Mutating a minibinder against a Terrabacteria flavodoxin-like domain protein

Target sequence: MSYAILYNSASGNTRSVADALERALAQAGVEVVWGEIRSGGMEDALALAAPADAVLVGFWCDKGSCTPEVADVLAGLAGKRVFLFGTAGFGGAPEYFEQILGRVREHLPEGAEYLGGAMCQGKMGDAVRARYEAMLAKQPGDARIQAMIENFDAARSHPDADDLARIATAAKQALGL

Starting binder sequence: QKEFDKMSKKEKVKLAIALEEAMFTMIFEDDEEDDDKAIEALDALFNGSPDAIVKLFKFFEGQ

Modelled complex:
Amino acid sequence: MSYAILYNSASGNTRSVADALERALAQAGVEVVWGEIRSGGMEDALALAAPADAVLVGFWCDKGSCTPEVADVLAGLAGKRVFLFGTAGFGGAPEYFEQILGRVREHLPEGAEYLGGAMCQGKMGDAVRARYEAMLAKQPGDARIQAMIENFDAARSHPDADDLARIATAAKQALGL
Amino acid sequence: QKEFDKMSKKEKVKLAIALEEAMFTMIFEDDEEDDDKAIEALDALFNGSPDAIVKLFKFFEGQ
């Protein structure tokens, strides 16, 4: 039984999850290949997935879903068992993550078997906080902008060890490992 | 606020996704850094109500 981990990552959050999954699968004694999904890289990613029995696909939340390159790869996974993993900058409500996973799952063709998915919060880039601070300077004391800054600061420590362990456990359970 | 508090969990999640889309567009797709435009987007999304966005983040924390 062989596995492929394919992921797209902007700030390194999703790469950290992919690294943890590779380690968890290797510890379970299975063969794992992994690679990054790059813009224009659909064929290379699908070539990595072709010999695999199951594929773990990693995304970051892009406008409530995934990036176009992830969507393109997902559409090519007919005949595969697929587990989704992802990161988002907003908080950790399970309902929020399940809605995003549902949107990303819609890219899978009818012939793919969805095994489930898991997400965690991920740190955002410093440009985000700088933009929030500039907005706050124009509207001092705005509770909305302050709440966004508080979320940024809370996200800074994510993905953390508990996130990575939880997602790895969910993936192993979905794969029957 | 009365409208947020009456929202289902599913409706609150849809609002969170709309907020994420607006902020992503503002930060990564805006040709110029225009903070007035970003503030206008927050106003449009929440009708200028700071209570809704604060309650939304507290909803996430209450998990």
């Amino acid at each position: 039984m062989s596995y492929a981990i394919l992921y797209n990552s902007a700030s390194g959050n999703t790469r950290s999850v992919a690294d943890a999954l590779e380690r968890a699968l290797a510890q379970a004694g299975v063969e794992v290949v992994w690679g990054e999904i790059r813009s224009g890289g659909m064929e290379d990613a699908l070539a990595l997935a072709a010999p695999a029995d199951a594929v773990l696909v990693g995304f970051w939340c892009d406008k409530g879903s995934c990036t176009p390159e992830v969507a393109d790869v997902l559409a090519g996974l007919a005949g595969k068992r697929v587990f989704l993993f992802g990161t988002a900058g907003f908080g950790g409500a399970p309902e929020y993550f399940e809605q995003i996973l549902g949107r990303v799952r819609e890219h899978l063709p009818e012939g793919a078997e969805y095994l489930g998915g898991a997400m965690c919060q991920g740190k955002m880039g410093d440009a985000v906080r700088a933009r929030y601070e500039a907005m706050l300077a124009k509207q001092p004391g705005d509770a909305r902008i302050q709440a966004m800054i508080e979320n940024f600061d809370a996200a800074r420590s994510h993905p953390d060890a508990d996130d990575l362990a939880r997602i790895a456990t969910a993936a192993k359970q979905a794969l029957g490992l | 606020q009365k409208e947020f508090d009456k929202m289902s969990k599913k409706e609150k999640v849809k609002l969170a996704i709309a907020l994420e889309e607006a902020m992503f567009t503002m930060i990564f797709e805006d040709d110029e850094e225009d903070d007035d435009k970003a503030i206008e987007a927050l106003d449009a999304l929440f009708n200028g109500s700071p209570d809704a966005i604060v309650k939304l983040f507290k909803f996430f924390e209450g998990q």

The site on this flavodoxin-like domain-containing protein combined a hydrophobic surface (Phe90, Tyr96, Met135, Met148) with exposed loop backbone at Lys63 and Gly64 and several charges (Glu95, Arg131, Lys138, Arg144). The 63-residue binder engaged it with three helices. All structures and binding outcomes here were computed predictions, not measurements. Each variant was built on, and compared with, the best design so far, called the incumbent.

The first variant was Glu20→Met/Ile39→Phe. In helix 1, Glu20 had hydrogen-bonded to the backbone of target Lys63 and Gly64; in helix 2, Ile39 had touched target Met135 and Gln139. Predicted binding was much weaker, and no reliable pose emerged. Methionine cannot replace those hydrogen bonds, a plausible cause.

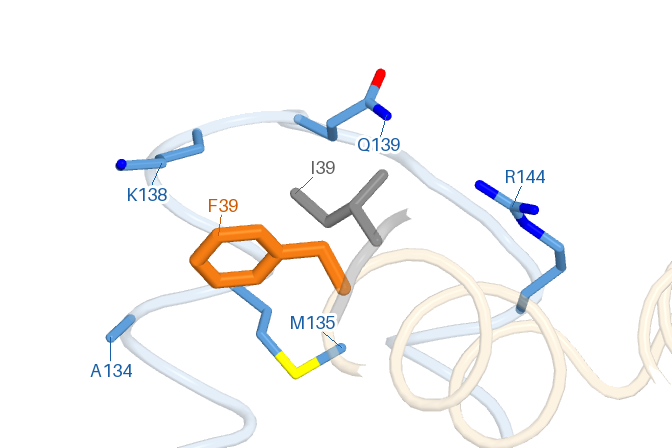
Ile39→Phe overlaid on the earlier pose near target Met135 and Gln139, with the old side chain gray, the new one orange and target residues blue. In every panel, a dashed line is a polar contact in that particular model; the description keeps to bonds found in a majority of the models.

Met26→Lys/Phe59→Trp changed a helix 1 residue that met target Arg131 and Met135, and a helix 3 ring resting on target Ala93. The predicted effect was positive, and this became the incumbent. Trp59 stayed on Ala93, Lys26 only grazed Arg131, and binder Phe24 shifted toward target Phe90, Met124 and Val128. The larger ring or that repacking may have helped.

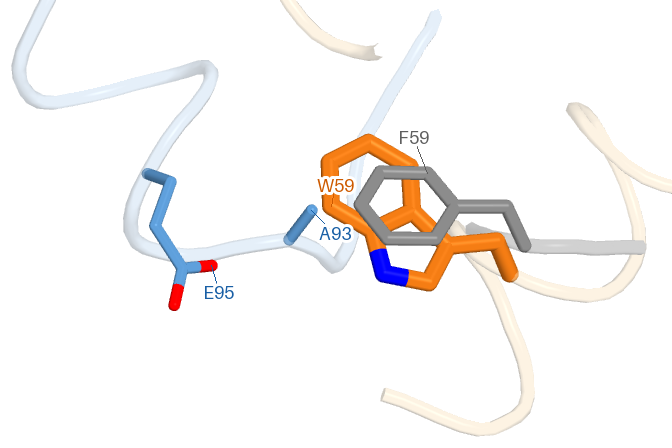
Phe59→Trp beside target Ala93 and Glu95.

Val54→Trp/Phe57→Tyr/Glu61→Val altered helix 3. Phe57 had nestled among target Phe90, Ala147, Met148 and Asn151, while the other two made little or no contact. The combination was computed to be very unfavorable, leaving the binder's placement uncertain. A hydroxyl at 57 or added bulk at 54 may have crowded this patch.

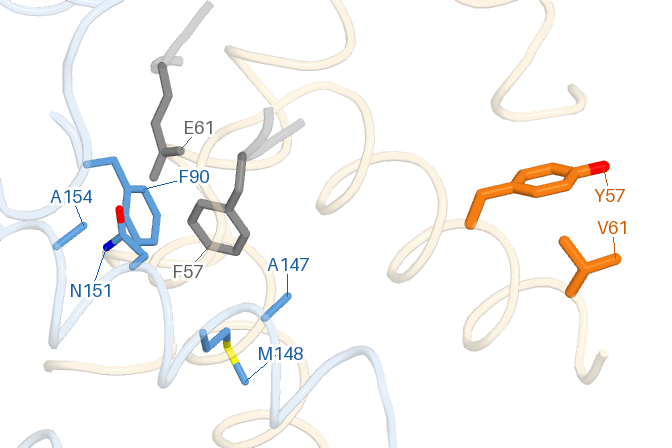
Phe57→Tyr/Glu61→Val overlaid on the earlier pose near target Phe90, Met148 and Asn151.

Leu19→Arg/Glu20→Met/Phe57→Leu replaced three residues that all touched target Phe90. The variant was expected to be a far weaker binder and had no dependable pose. It probably suffered from putting a charge by a hydrophobic surface while giving up a ring and the loop hydrogen bonds.

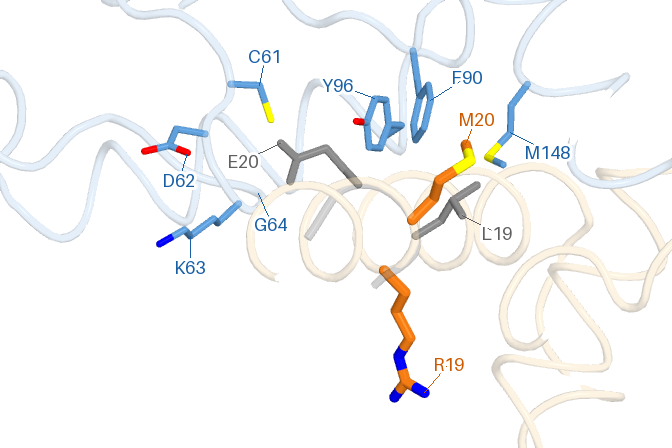
Leu19→Arg/Glu20→Met overlaid on the earlier pose near target Lys63, Gly64 and Phe90.

Next came Ile17→Lys/Phe46→Asp/Phe57→Asn. Ile17 had touched target Gly64 and Arg103, Phe46 had grazed target Arg144, and Phe57 had lain against target Phe90 and Met148. The set was predicted to be very harmful. No clear pose was found, but repulsion between Lys17 and Arg103 and lost aromatic packing were both plausible causes.

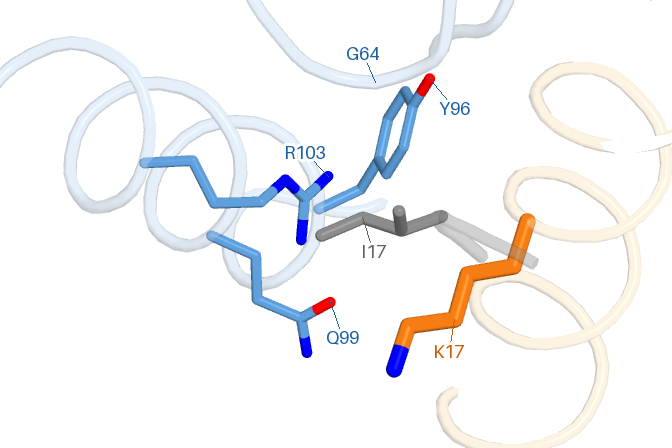
Ile17→Lys near target Tyr96, Gln99 and Arg103.

Leu42→Gln/Pro50→Glu/Phe60→Asn made three contacts polar. Leu42 had met target Met135, Arg144 and Met148, the loop residue Pro50 target Ala143, and Phe60 target Phe90, Gly91, Ala93 and Tyr96. Predicted binding was weaker. Asn60 gained hydrogen bonds to the target backbone, but Gln42 kept only Met135 and Glu50 sat near the like charge of target Asp142, costs that apparently outweighed the gain.

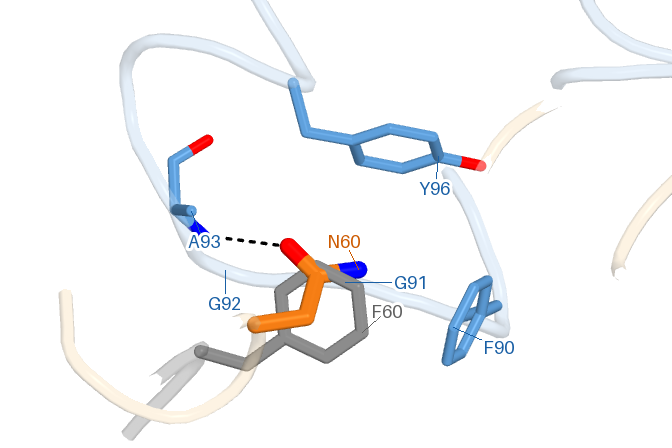
Phe60→Asn beside target Phe90, Gly92, Ala93 and Tyr96.

In Ile39→Phe/Phe60→Met, the old isoleucine had touched target Met135, Lys138 and Gln139, and the old phenylalanine the target's Phe90 loop and Tyr96. The pair was computed to be favorable and was carried forward. Phe39 additionally reached target Ile145, while Met60 preserved the packing and added a backbone-to-backbone hydrogen bond with target Ala93. Greater reach at 39 and flexibility at 60 could each have contributed.

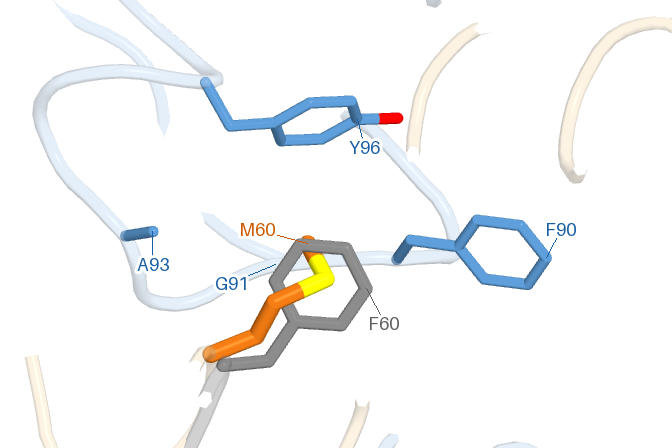
Phe60→Met beside target Phe90, Gly91, Ala93 and Tyr96.

Ile17→Leu/Ile53→Trp changed one isoleucine lying on target Tyr96 and Gln99 and another, in helix 3, on target Arg144, Ala147 and Met148. The predicted effect was negative. Leu17 added target Ile100, but Trp53 lost Ala147, and binder Met23 and Ala38 left target Met135. The bulky indole may have disturbed the seating of the helices.

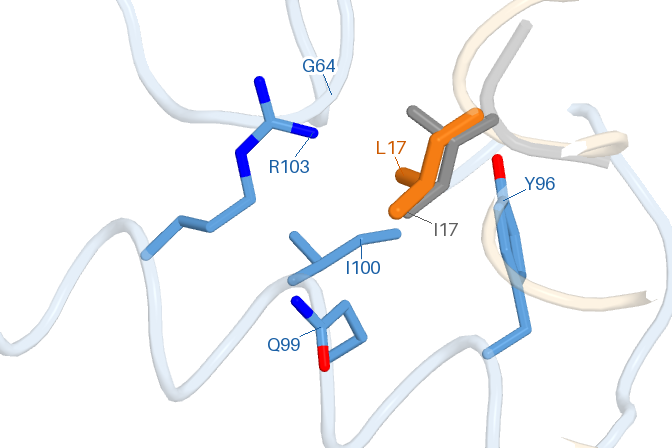
Ile17→Leu near target Tyr96, Gln99 and Ile100.

Lys9→Ile/Ala16→Glu/Asp34→Glu involved, respectively, a salt bridge to target Glu95, a contact with target Tyr96 and a backbone hydrogen bond to target Arg131. Predicted binding was far weaker, without a trustworthy pose. Losing the salt bridge or forcing a carboxylate against Tyr96 could explain it.

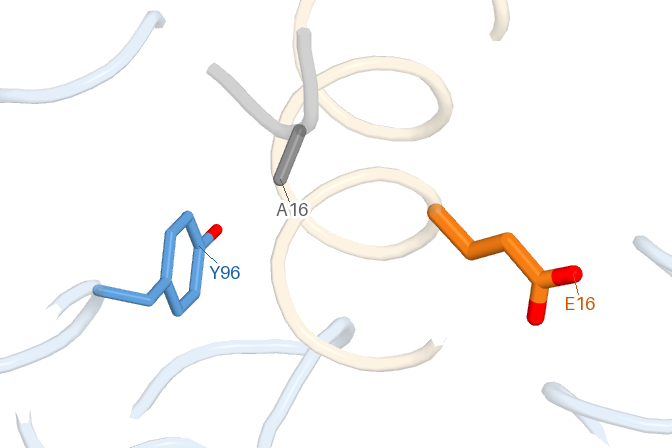
Ala16→Glu overlaid on the earlier pose beside target Tyr96.

Leu19→Val/Phe39→Tyr shortened a side chain touching target Phe90 and Met148 and added a hydroxyl to the ring by target Met135 and Ile145. This was predicted to be very harmful. Val19 no longer reached Met148, and Tyr39 hydrogen-bonded to the Met135 backbone but lost target Lys138. The new bond seemingly could not offset thinner packing.

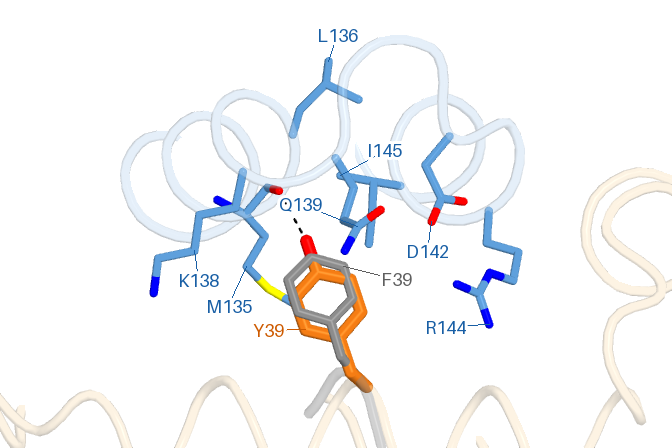
Phe39→Tyr among target Met135, Lys138, Gln139 and Ile145.

Glu20→Tyr/Asp34→Tyr replaced the glutamate bonded to target Lys63 and Gly64 and the loop aspartate whose backbone held target Arg131. The variant was expected to be a much weaker binder. Tyr20 bonded to the backbone of target Cys61 instead, and Tyr34 simply leaned on Arg131. These were probably poor substitutes for the original hydrogen bonds.

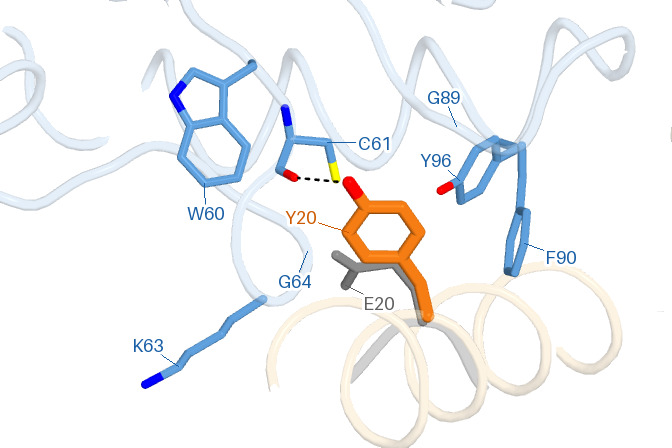
Glu20→Tyr near target Cys61, Lys63, Gly64 and Phe90.

In Asp43→Tyr/Glu61→Lys, the aspartate had formed a salt bridge with target Arg144, whereas the glutamate had only brushed target Gly91 and Ala154. The pair was computed to be unfavorable. Tyr43 found no lasting partner and Lys61 scarcely reached target Glu150, making the lost salt bridge the likelier cause.

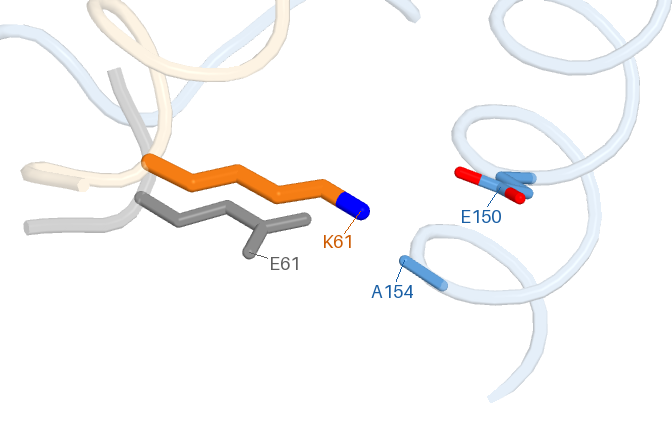
Glu61→Lys near target Glu150 and Ala154.

Glu20→Gly/Thr25→Asp/Phe39→Leu changed residues that had contacted the target's Lys63 loop, Arg131 and Met135 patch, respectively. The predicted effect was strongly negative, and the binder could not be placed reliably. Glycine removes the hydrogen-bonding side chain and may also have destabilized helix 1.

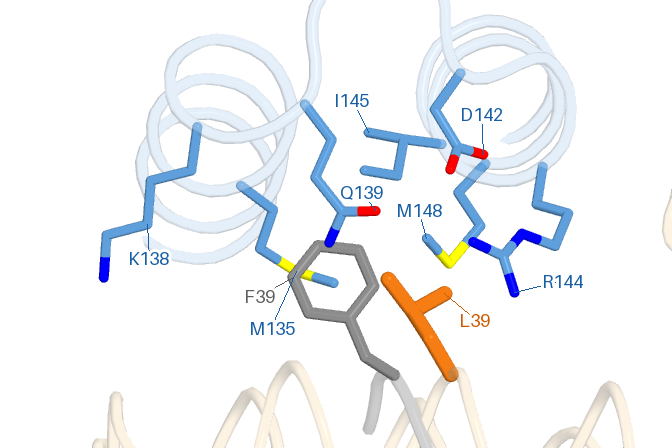
Phe39→Leu near target Met135, Gln139 and Ile145.

Ala16→Val/Leu42→Met altered contacts with target Tyr96 and Arg144, respectively. Predicted binding was much weaker. Val16 added target Phe90 and Met42 added target Ile145, but binder Glu20 traded its bonds to target Lys63 and Gly64 for one to Tyr96. Extra bulk at 16, a helical turn away, may have displaced it.

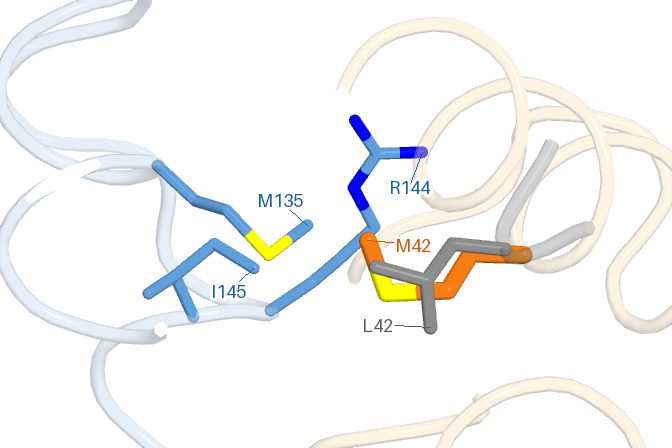
Leu42→Met near target Met135, Arg144 and Ile145.

Ile17→Met/Met23→Ile/Glu29→Ser followed. Ile17 had touched target Tyr96 and Gln99, Met23 target Tyr132, Met135 and Met148, and the loop residue Glu29 nothing consistently. The variant was expected to be a stronger binder and became the incumbent. Met17 also reached target Gly64, Ile100 and Arg103, Ile23 lay on target Phe90 and Met148, and Ser29 stayed free. The long, unbranched methionine may have fitted the surface better, though no mutation was tested alone.

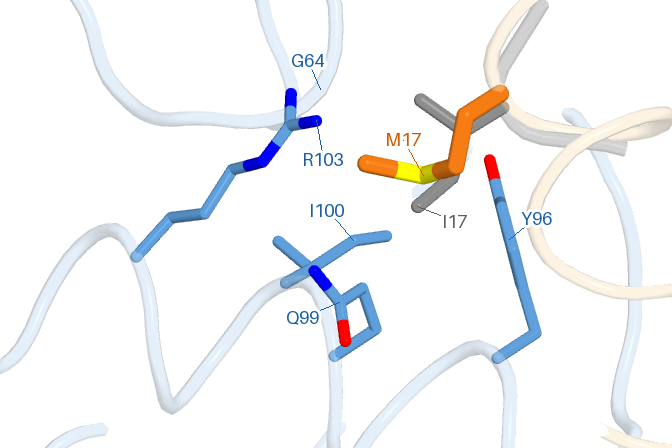
Ile17→Met among target Gly64, Tyr96, Gln99, Ile100 and Arg103.

Phe39→Leu/Ile53→Phe removed a ring from beside target Met135, Gln139 and Ile145 and added one where isoleucine had met target Arg144, Ala147 and Met148. This was computed to be highly unfavorable. Leu39 lost Gln139, Phe53 lost Ala147, and binder Glu20 lost its bond to target Lys63, suggesting that the size changes shifted the fit across the interface.

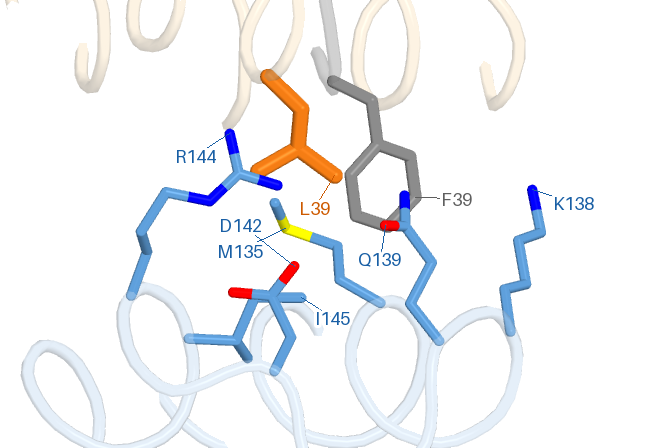
Phe39→Leu beside target Met135, Gln139 and Ile145.

Phe39→Tyr/Phe57→Met changed the ring on target Met135, Gln139 and Ile145 and the one on target Phe90, Ala147, Met148 and Asn151. The pair was predicted to be harmful. Tyr39 kept its neighbors and bonded to the Met135 backbone, but Met57 lost Ala147 and Met148, probably because it covered less surface than a ring.

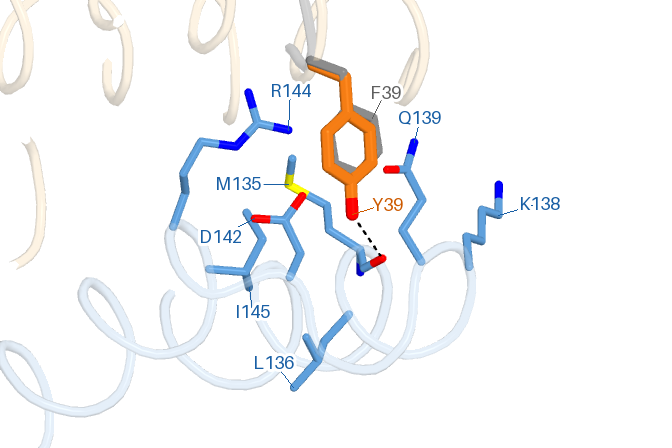
Phe39→Tyr beside target Met135, Gln139 and Ile145.

The best design overall carried Ile17→Met/Met23→Ile/Met26→Lys/Glu29→Ser/Ile39→Phe/Phe59→Trp/Phe60→Met, and its predicted binding was much stronger than that of the starting design.

Final binder sequence: QKEFDKMSKKEKVKLAMALEEAIFTKIFSDDEEDDDKAFEALDALFNGSPDAIVKLFKWMEGQ

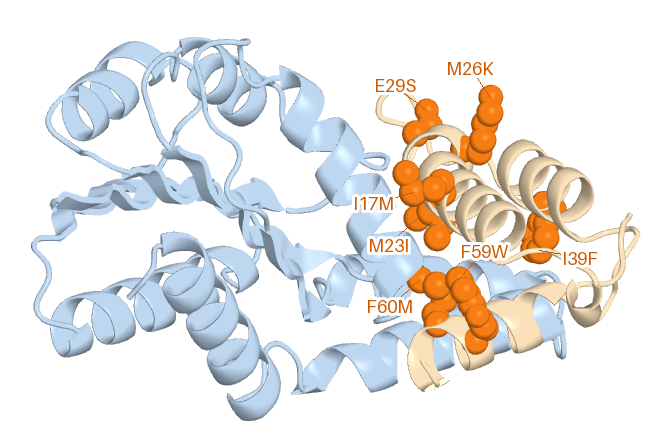
The final complex, with the target pale blue, the binder pale orange and side chains that differ from the start as orange spheres.

The predictions favored a binder with Glu20 hydrogen-bonded to the backbone of target Lys63 and Gly64, and Phe57 seated against target Phe90 and Met148. Every variant replacing either fared worse, although mutations always came in groups. Around these, the favored binder had closely fitted hydrophobic side chains: small Ala16, flexible methionines at 17 and 60, aliphatic residues at 19, 23, 42 and 53, and rings at 39 and 59. Salt bridges joined binder Lys9 to target Glu95, binder Asp35 to target Arg131 and Lys138, and binder Asp43 to target Arg144.

The predictions disfavored variants that put charged or polar groups at those hydrophobic positions, enlarged 16 or 53, shortened 19, swapped Phe39 for leucine or tyrosine, or removed the charge at 9 or 43. Extra contacts did not rescue variants that pulled Glu20 off the target's loop.